An antibody Fv against a y4mF family transcriptional regulator

The binder covers a largely helical surface on a y4mF family transcriptional regulator from Bacillaceae. A helix rich in charged side chains runs into a short loop bearing phenylalanine and leucine, with neighbouring helices on either side. All structures here are computed, and every effect on binding is a prediction from the modelled interface, not a measurement.

Target sequence: MNNDGRKHELVNQAIEDFGGLLQDYRRKYFLTLEDMASLVGCSASYIHRIEHGKRNPEIDFRIKVLTMGMNWSTERVYLFLEEVIYREQKRKAE

Starting Fv: VH: EVHLVESGGALVKPGGSLKLSCAASGFISERDIRSWVRQTPDKRLEWVATINLINSRGYYPDSVKGQFTISRDNAKNTLYLQMSSLKSEDTAMYYCSIKDIDGDVYWGQGTSVTVSS VL: DVLMTQTPLSLPVSLGDQASISCKSSQSLLDSSGSNFLEWYLQKPGQSPKLLVYKVSNLNSGVPDRFSGSGSGTDFTLKISRVEAEDLGTYYCFQQGENQAAFGGGTKLEIK

The two are predicted to dock like this:
């Protein structure tokens, strides 16, 4: 597998489709909504709403989910933050 | 490199019990998904158990629920499958498998279970 | 439990032929993001199964581009554009969710 290409794809998904990324992870690791909520420290209902596009969590909460719930490395979190900053700067320049 | 070795397969009579083991070595993550999959004599593959290593919960298809129990020994990096009330339809080659976080899938060589009078 | 139905059960071919294998699920595999967790495996005689395709259409590392996967929801297809001798064996579709998984019944690709 191409680890660099997959890391880039996951970072883009974390920005563009956070709910889908979260649901894909839960399915891969056999985690119920309650299991993920316990890891993150929120309600199962909140996880469900994120996955179905009913909530758009802020960057700080996304980092909490990515690290506590999905065990992302420091390296991947940095790539995520870099991309968030880049897109925000590009949006302001438009 | 991940290596998986199953053991414990045997010939048993109907109603018997058996415990299979899967020893894992090489590069192993605590977040890898560990499963048992069986292949019946007609070459069908059947998922029979998965353990969630985050909360150690086992998951099973309806066909073996209440009959099979997946577990692990954290200290030995060993996966187990406890089988009870065995029936002729449980005759199969039993594989353990690991799916890592990158999506790579590793299989052992299998251990043979035969349930016959 | 989600049932996976593969057709055909046996697919005799000549080398160089196109091959097409169907997999149908009893429930939609489509998640809220439009993704499907559907994989294809090949098991050659005397070997363990090997992953060919993940998430419907993505080829695993080292899999030749004569393989392609497609489909969504309940209907999925694996195609081989030009069958080679190394492609012979039994093909299985596989799906999983948060608390269950299932294989299709298998399709044996063999020389006619």
């Amino acid at each position: 597998m191409n680890n660099d290409g997959r890391k880039h794809e996951l970072v883009n998904q974390a920005i563009e489709d956070f709910g889908g990324l979260l649901q894909d992870y839960r399915r891969k690791y056999f985690l119920t909504l309650e299991d993920m909520a316990s890891l993150v420290g929120c309600s199962a209902s909140y996880i469900h709403r994120i996955e179905h596009g009913k909530r758009n969590p802020e960057i700080d909460f996304r980092i909490k989910v990515l690290t506590m719930g999905m065990n992302w490395s420091t390296e991947r979190v940095y790539l995520f933050l870099e991309e968030v900053i880049y897109r925000e700067q590009k949006r302001k320049a438009e | 490199e991940v290596h998986l070795v199953e053991s414990g397969g045997a010939l048993v009579k109907p109603g018997g019990s058996l415990k299979l083991s899967c020893a894992a070595s090489g590069f192993i993550s605590e977040r890898d998904i560990r499963s048992w999959v069986r292949q019946t004599p007609d070459k069908r593959l059947e998922w029979v158990a998965t353990i969630n290593l985050i909360n150690s919960r086992g998951y099973y298809p309806d066909s073996v629920k209440g009959q099979f129990t997946i577990s692990r020994d954290n200290a030995k990096n060993t996966l187990y499958l406890q089988m009870s009330s065995l029936k002729s339809e449980d005759t199969a080659m039993y594989y353990c498998s690991i799916k890592d976080i990158d999506g790579d899938v590793y299989w052992g060589q299998g251990t043979s279970v035969t349930v016959s009078s | 439990d989600v049932l996976m139905t593969q057709t055909p059960l046996s697919l005799p071919v000549s080398l160089g032929d196109q091959a097409s294998i169907s997999c149908k699920s009893s429930q939609s595999l489509l998640d809220s993001s439009g993704s499907n967790f559907l994989e294809w495996y090949l098991q050659k005689p005397g070997q363990s199964p090997k992953l060919l395709v993940y998430k419907v259409s993505n080829l695993n590392s080292g899999v030749p581009d004569r393989f392609s996967g497609s489909g969504s929801g309940t209907d999925f297809t694996l195609k081989i554009s030009r069958v080679e001798a190394e492609d012979l064996g039994t093909y299985y579709c596989f799906q999983q969710g948060e608390n269950q998984a299932a294989f299709g019944g298998g399709t044996k690709l063999e020389i006619k």

Binder residues carry the prefix H: (heavy chain) or L: (light chain), and unprefixed residues belong to the target. Numbering is sequential along each chain and follows no antibody scheme. Each variant is built on and compared with the parent, the best design up to that point.

1. The L:S61N variant is predicted to bind on par with the parent. L:Ser61, in CDR-L2, only grazes Met1 at the target's N-terminus. The longer asparagine rests against Met1, while H:Ile101 loses its contact with Tyr29. Extra contact with a chain end, which is often mobile, probably offers little. The parent is kept.

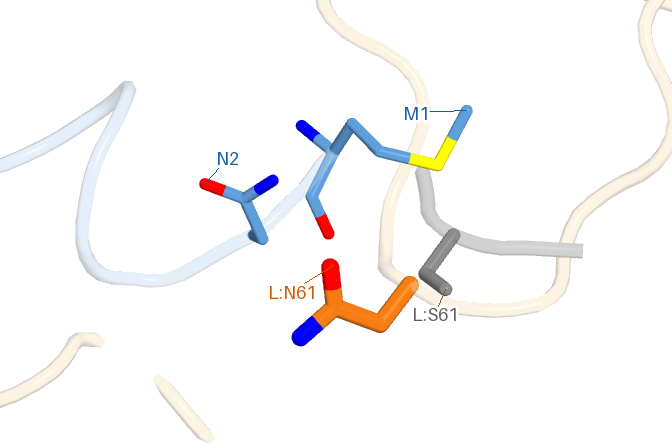
L:S61N beside Met1 and Asn2, with the old side chain in gray, the new one in orange and target residues in blue. Throughout, dashed lines are the polar contacts of just the one model drawn; some don't hold up in repeat predictions, and the text doesn't count them.

2. For H:N55E/L:D31A/L:G97F, the prediction is no appreciable change in binding. In CDR-H2, glutamate replaces the hydrogen bond from H:Asn55 to Asp35 with a like-charge approach. In CDR-L1, alanine removes the negative charge of L:Asp31 from beside Asp24, but also gives up a salt bridge to Arg27. In CDR-L3, the new L:Phe97 lies against Arg27, and L:Glu98 picks up a salt bridge to that residue. Gains and losses may cancel, and none of the mutations is carried forward.

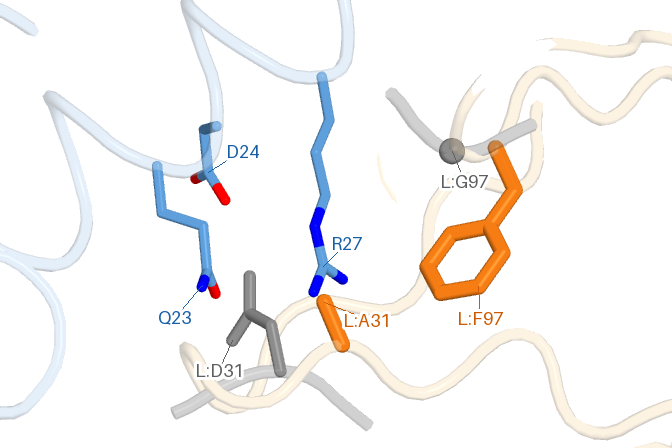
L:D31A and L:G97F with Gln23, Asp24 and Arg27.

3. Variant L:D31N behaves in the model as an improved binder. L:Asp31 pairs with Arg27 but sits close to the equally negative Asp24. Asparagine, similar in size and uncharged, donates a hydrogen bond to Asp24 and lies against Gln23 and Arg27. Turning a repulsion into a hydrogen bond apparently outweighs the lost salt bridge. The alanine in variant 2 also removes the charge, but cannot make that bond. This variant becomes the parent.

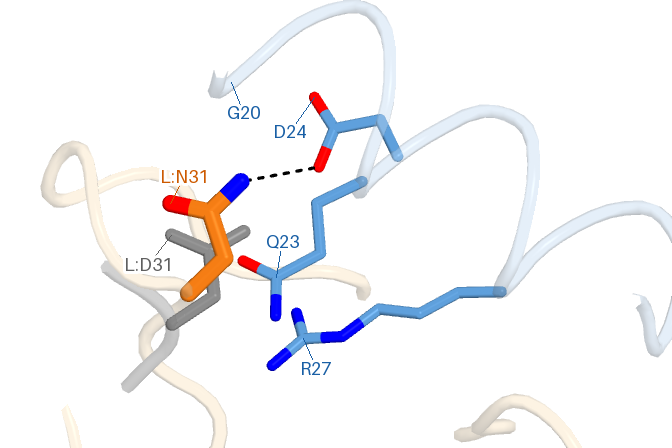
L:D31N among Gly20, Gln23, Asp24 and Arg27.

4. Predicted affinity after H:N52W/H:N55D/L:Y54F is sharply reduced. In the parent, H:Asn52 of CDR-H2 hydrogen bonds to the Phe30 backbone and to Asp35, which H:Asn55 also engages. The framework residue L:Tyr54 is only lightly in touch with Met1, Arg6 and Glu9. The variant cannot be placed reliably on the target, so its contacts are unknown. A bulky ring in a close polar site and an acid facing Asp35 are plausible liabilities, although glutamate at H:55 is tolerated in variant 2. The parent stands.

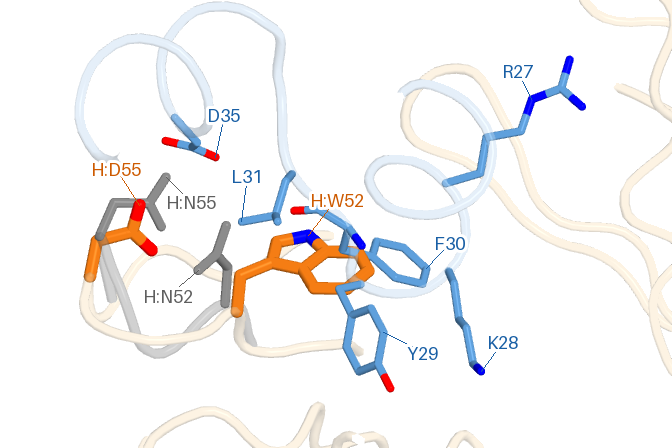
H:N52W and H:N55D laid onto the parent's pose, near Tyr29, Phe30, Leu31 and Asp35.

5. With H:R31N/H:T50I, the modelled association deteriorates greatly. H:Arg31 of CDR-H1 reaches across to hydrogen bond with Tyr25 and the backbone around Gly69, and it leans on Asn71. H:Thr50 of CDR-H2 lies against Phe30. No dependable binding mode emerges for the variant. Asparagine is probably too short to replace the arginine, and isoleucine may crowd Phe30, but the effects cannot be separated. Both mutations are dropped.

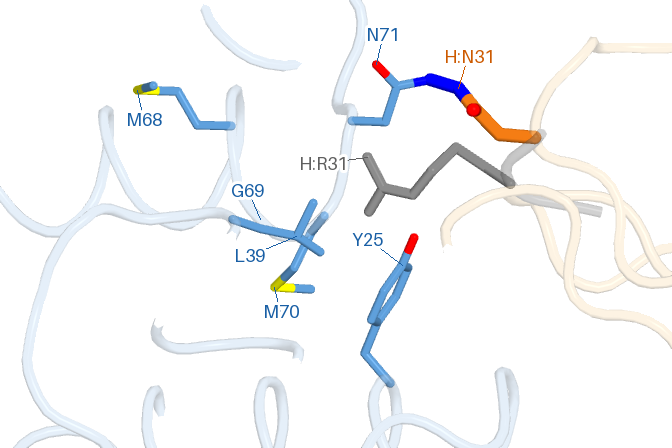
H:R31N with Tyr25, Met68, Gly69 and Asn71.

6. H:N52H/L:S35R is expected to make the binder far inferior to the parent. It replaces H:Asn52, with its bonds to the Phe30 backbone and Asp35, and L:Ser35 of CDR-L1, which hydrogen bonds to Asp24. The position of the Fv again becomes uncertain. Arginine could in principle pair with Asp24, but may not fit where serine does. Together with variant 4, the result suggests that H:52 accommodates rings poorly, though neither variant tests this alone. The parent is unchanged.

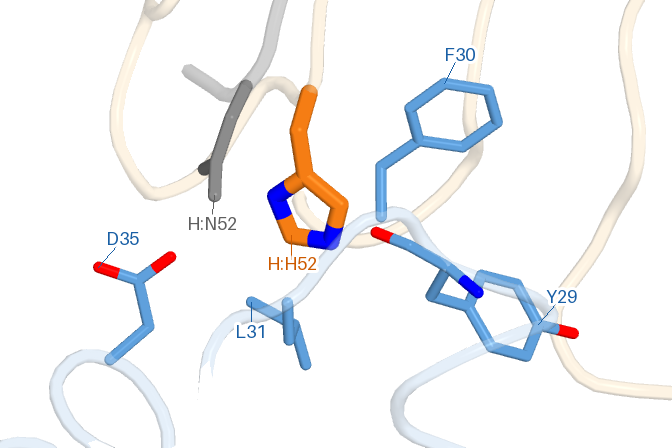
H:N52H with Tyr29, Phe30, Leu31 and Asp35.

7. The H:Y59Q/L:Y54F variant is predicted to show weaker binding than the parent. H:Tyr59 of CDR-H2 sets its ring against Phe30, and a flexible, polar glutamine is likely a poor substitute. L:Y54F removes a hydroxyl near Arg6 and Glu9. The model does not settle on a trustworthy complex, and because L:Y54F also appears in variant 4, it may contribute to both losses. Both tyrosines are retained.

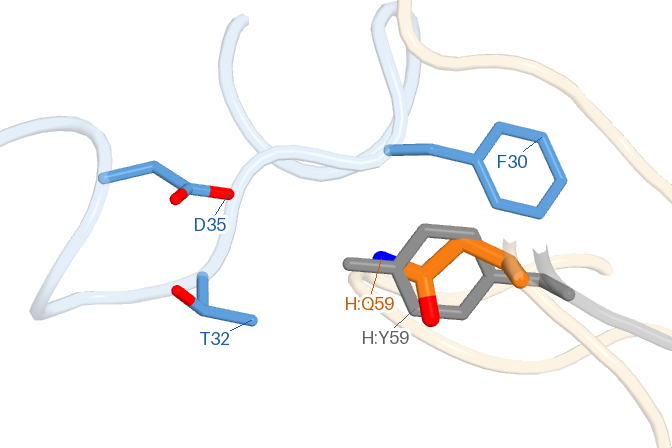
H:Y59Q with Phe30, Thr32 and Asp35.

8. H:L53F/L:G97N is predicted to enhance binding. H:Leu53 of CDR-H2 has no consistent contact with the target, whereas phenylalanine reaches a hydrophobic patch formed by Tyr29, Leu31 and Leu39. L:Asn97 lies against Arg27, which the glycine hardly reaches. Covering the patch with an aromatic ring is a chemically attractive explanation, but neither mutation is isolated. Both pass into the new parent.

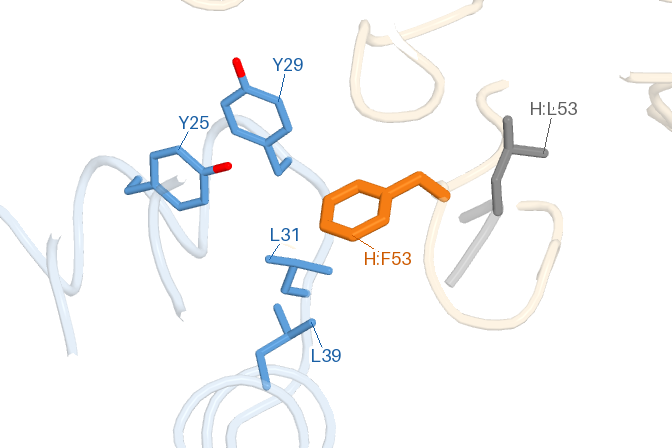
H:L53F with Tyr25, Tyr29, Leu31 and Leu39.

9. Variant H:R31E/H:I101K/H:D102Y is modelled as a severely compromised binder. H:Glu31 hydrogen bonds to Asn71 but loses the arginine's bonds to the Met68 and Gly69 backbone, as expected when an acceptor replaces a donor facing carbonyls. In CDR-H3, H:Lys101 remains in marginal contact, as the isoleucine is, and brings a positive charge near Lys28. H:Tyr102 keeps the backbone bond to Arg6 and meets Asn3, but forfeits the aspartate's salt bridge to Arg76. The lost polar pairings probably contribute, and the variant is discarded.

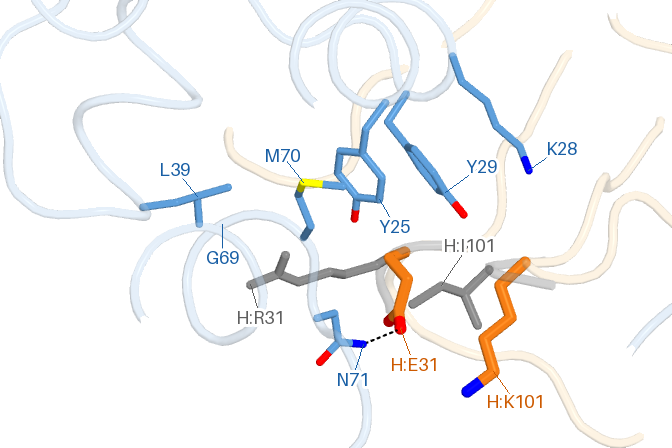
H:R31E and H:I101K with Tyr25, Lys28, Tyr29, Gly69 and Asn71.

10. After H:G103Y, predicted affinity is improved. H:Gly103 in CDR-H3 has only slight contact with Arg6 and Lys28. Tyrosine lies against Lys28, whose long aliphatic stem suits an aromatic face, and this added contact probably accounts for the gain. CDR-L1 also readjusts, forming hydrogen bonds from L:Asn31 to Arg27 and from L:Ser35 to Asp24 while giving up some other contacts. The variant becomes the parent.

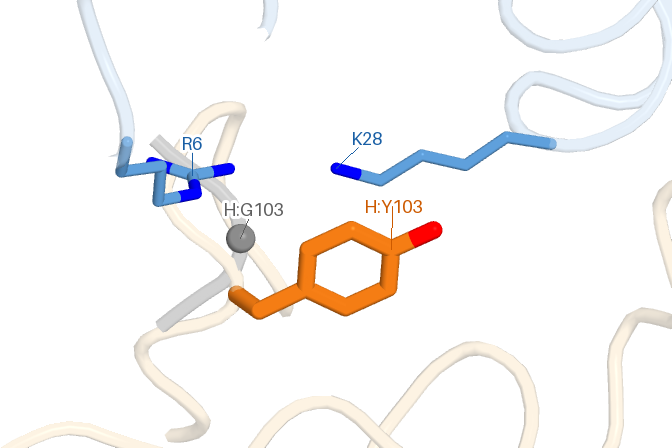
H:G103Y with Arg6 and Lys28.

11. With H:R31F/H:F53G, the predicted association weakens markedly. H:Phe31 still leans on Asn71 but cannot hydrogen bond to Tyr25 or the Met68 and Gly69 backbone. H:Gly53 leaves the Tyr29, Leu31 and Leu39 patch without its aromatic partner. Either loss could be responsible. Asparagine, glutamate and phenylalanine at H:31 all accompany large predicted losses, although always alongside other mutations. The parent is kept.

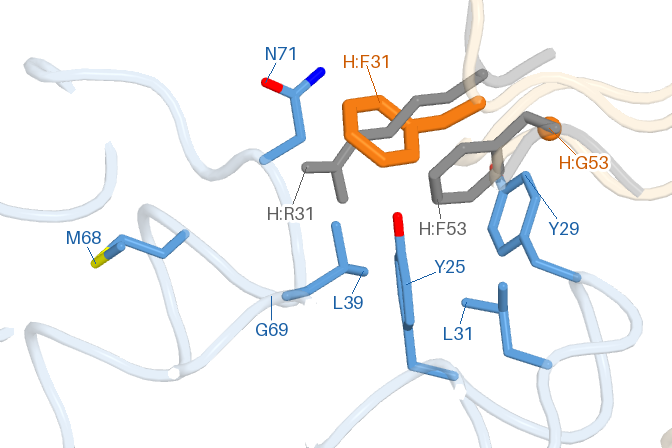
H:R31F and H:F53G with Tyr25, Tyr29, Leu31, Leu39, Met68, Gly69 and Asn71.

12. In terms of predicted binding, L:S33L leaves the binder much inferior to the parent. L:Ser33 of CDR-L1 sits close against Gly20, hydrogen bonds to Asp24 and bonds through its backbone to Gln23. Leucine touches Gly19, Gly20, Glu51 and His52 but makes none of those bonds, and L:Asn31 loses its bond to Arg27. The larger nonpolar side chain seems to disturb the loop's polar fit, and its broader contact does not compensate. Serine stays.

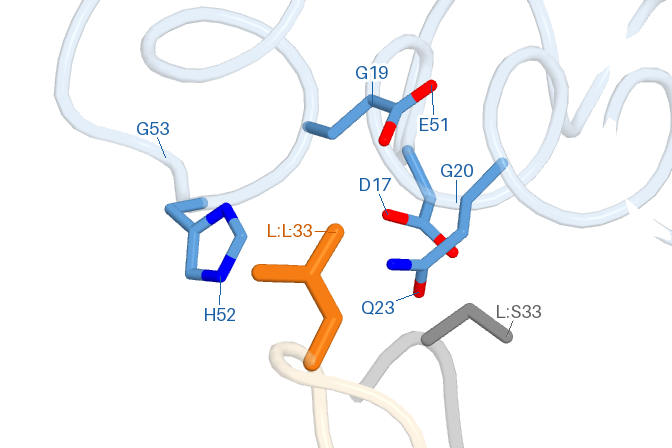
L:S33L with Gly19, Gly20, Gln23, Glu51 and His52.

13. The H:I101L variant is expected to show weaker binding than the parent. Leucine preserves the backbone hydrogen bonds from this CDR-H3 position to Lys28 and Tyr29, and adds contact with Tyr25 and Arg76. These local contacts do not explain the loss. Changes in CDR-L1 may matter, since L:Asn31 loses its bond to Arg27, L:Ser33 its contact with Gly20 and L:Phe37 its contact with Asp24. Isoleucine is retained.

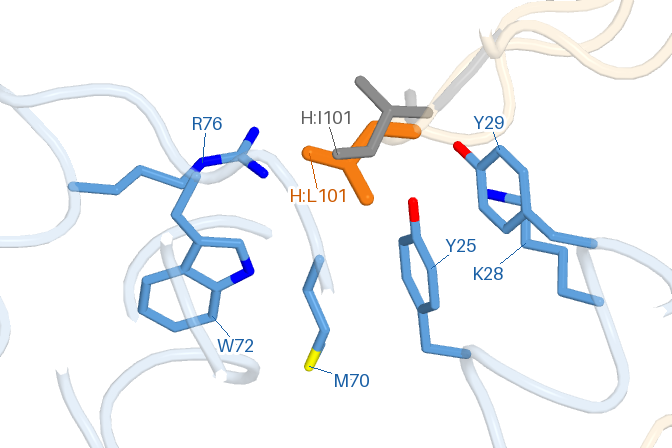
H:I101L with Tyr25, Lys28, Tyr29 and Arg76.

14. For H:I54V/L:N97S/L:E98T, the computed result is enhanced binding. H:Val54 in CDR-H2 keeps the isoleucine's contacts with Leu31, Asp35 and Leu39. In CDR-L3, L:Ser97 is peripheral, like the asparagine it replaces. L:Thr98 gives up the glutamate's salt bridges to Arg26 and Arg27 and its contact with Phe30. The contacts offer no clear reason for the gain, but they indicate that these salt bridges are dispensable in this setting. All three mutations enter the parent.

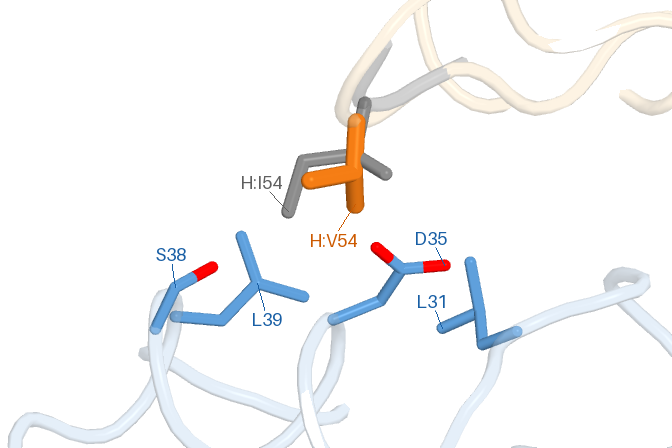
H:I54V with Leu31, Asp35, Ser38 and Leu39.

15. Variant L:Q96W is modelled as a heavily compromised binder. L:Gln96 of CDR-L3 hydrogen bonds to the Lys28 backbone while lying against Phe30. Tryptophan touches Lys28 and Phe30 but loses the hydrogen bond. An unpaired backbone group and added bulk at the centre of the interface are the likely costs. Glutamine stays.

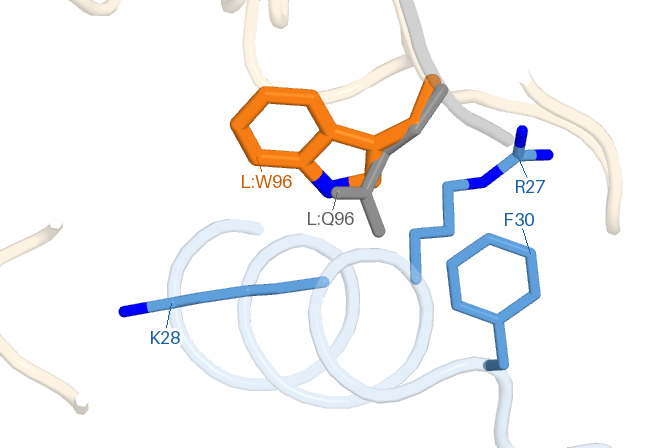
L:Q96W with Arg27, Lys28 and Phe30.

The best design overall is variant 14, which differs from the start by H:L53F/H:I54V/H:G103Y/L:D31N/L:G97S/L:E98T. It is predicted to bind far better than the starting Fv, and its interface is modelled with confidence.

Final Fv: VH: EVHLVESGGALVKPGGSLKLSCAASGFISERDIRSWVRQTPDKRLEWVATINFVNSRGYYPDSVKGQFTISRDNAKNTLYLQMSSLKSEDTAMYYCSIKDIDYDVYWGQGTSVTVSS VL: DVLMTQTPLSLPVSLGDQASISCKSSQSLLNSSGSNFLEWYLQKPGQSPKLLVYKVSNLNSGVPDRFSGSGSGTDFTLKISRVEAEDLGTYYCFQQSTNQAAFGGGTKLEIK

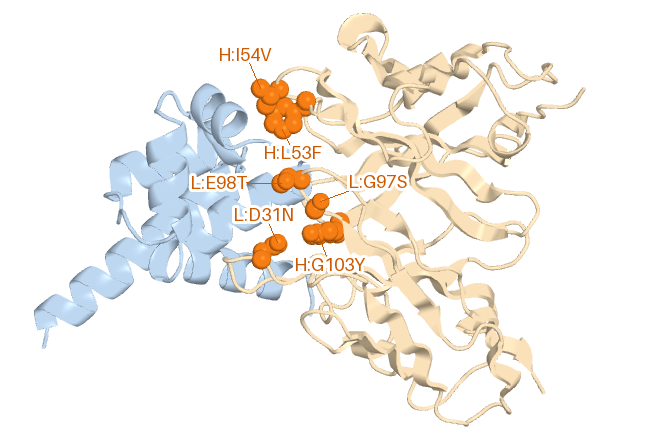
The final complex, with the target in pale blue, the binder in pale orange and the side chains that differ from the start as orange spheres.

The predictions favor a binder that combines aromatic contacts with compact polar groups along the stretch from Gln23 to Leu39. Phe30 is surrounded by H:Trp47, H:Thr50, H:Tyr59 and L:Gln96. The patch of Tyr29, Leu31 and Leu39 appears to suit an aromatic ring at H:53 with a small branched residue at H:54, and Lys28 favors tyrosine at H:103. Around Gln23 and Asp24, the preference is for small neutral hydrogen-bonding residues, namely asparagine at L:31 and serine at L:33, with L:Lys55 supplying a countercharge.

The favored design also keeps polar partners for the target backbone: glutamine at L:96 for Lys28, asparagine at H:52 for Phe30, and arginine at H:31 for Met68 and Gly69. Asp35 pairs with H:Asn52, H:Asn55 and H:Arg57, and Arg76 with H:Asp102, while H:101 prefers isoleucine to leucine. The evidence is most direct at L:31, L:33, L:96, H:101 and H:103, where single mutations isolate the effect. The predictions argue against placing an acid at L:31 beside Asp24, and against trading a well-placed hydrogen bond for hydrophobic bulk, even when the larger side chain touches more of the target.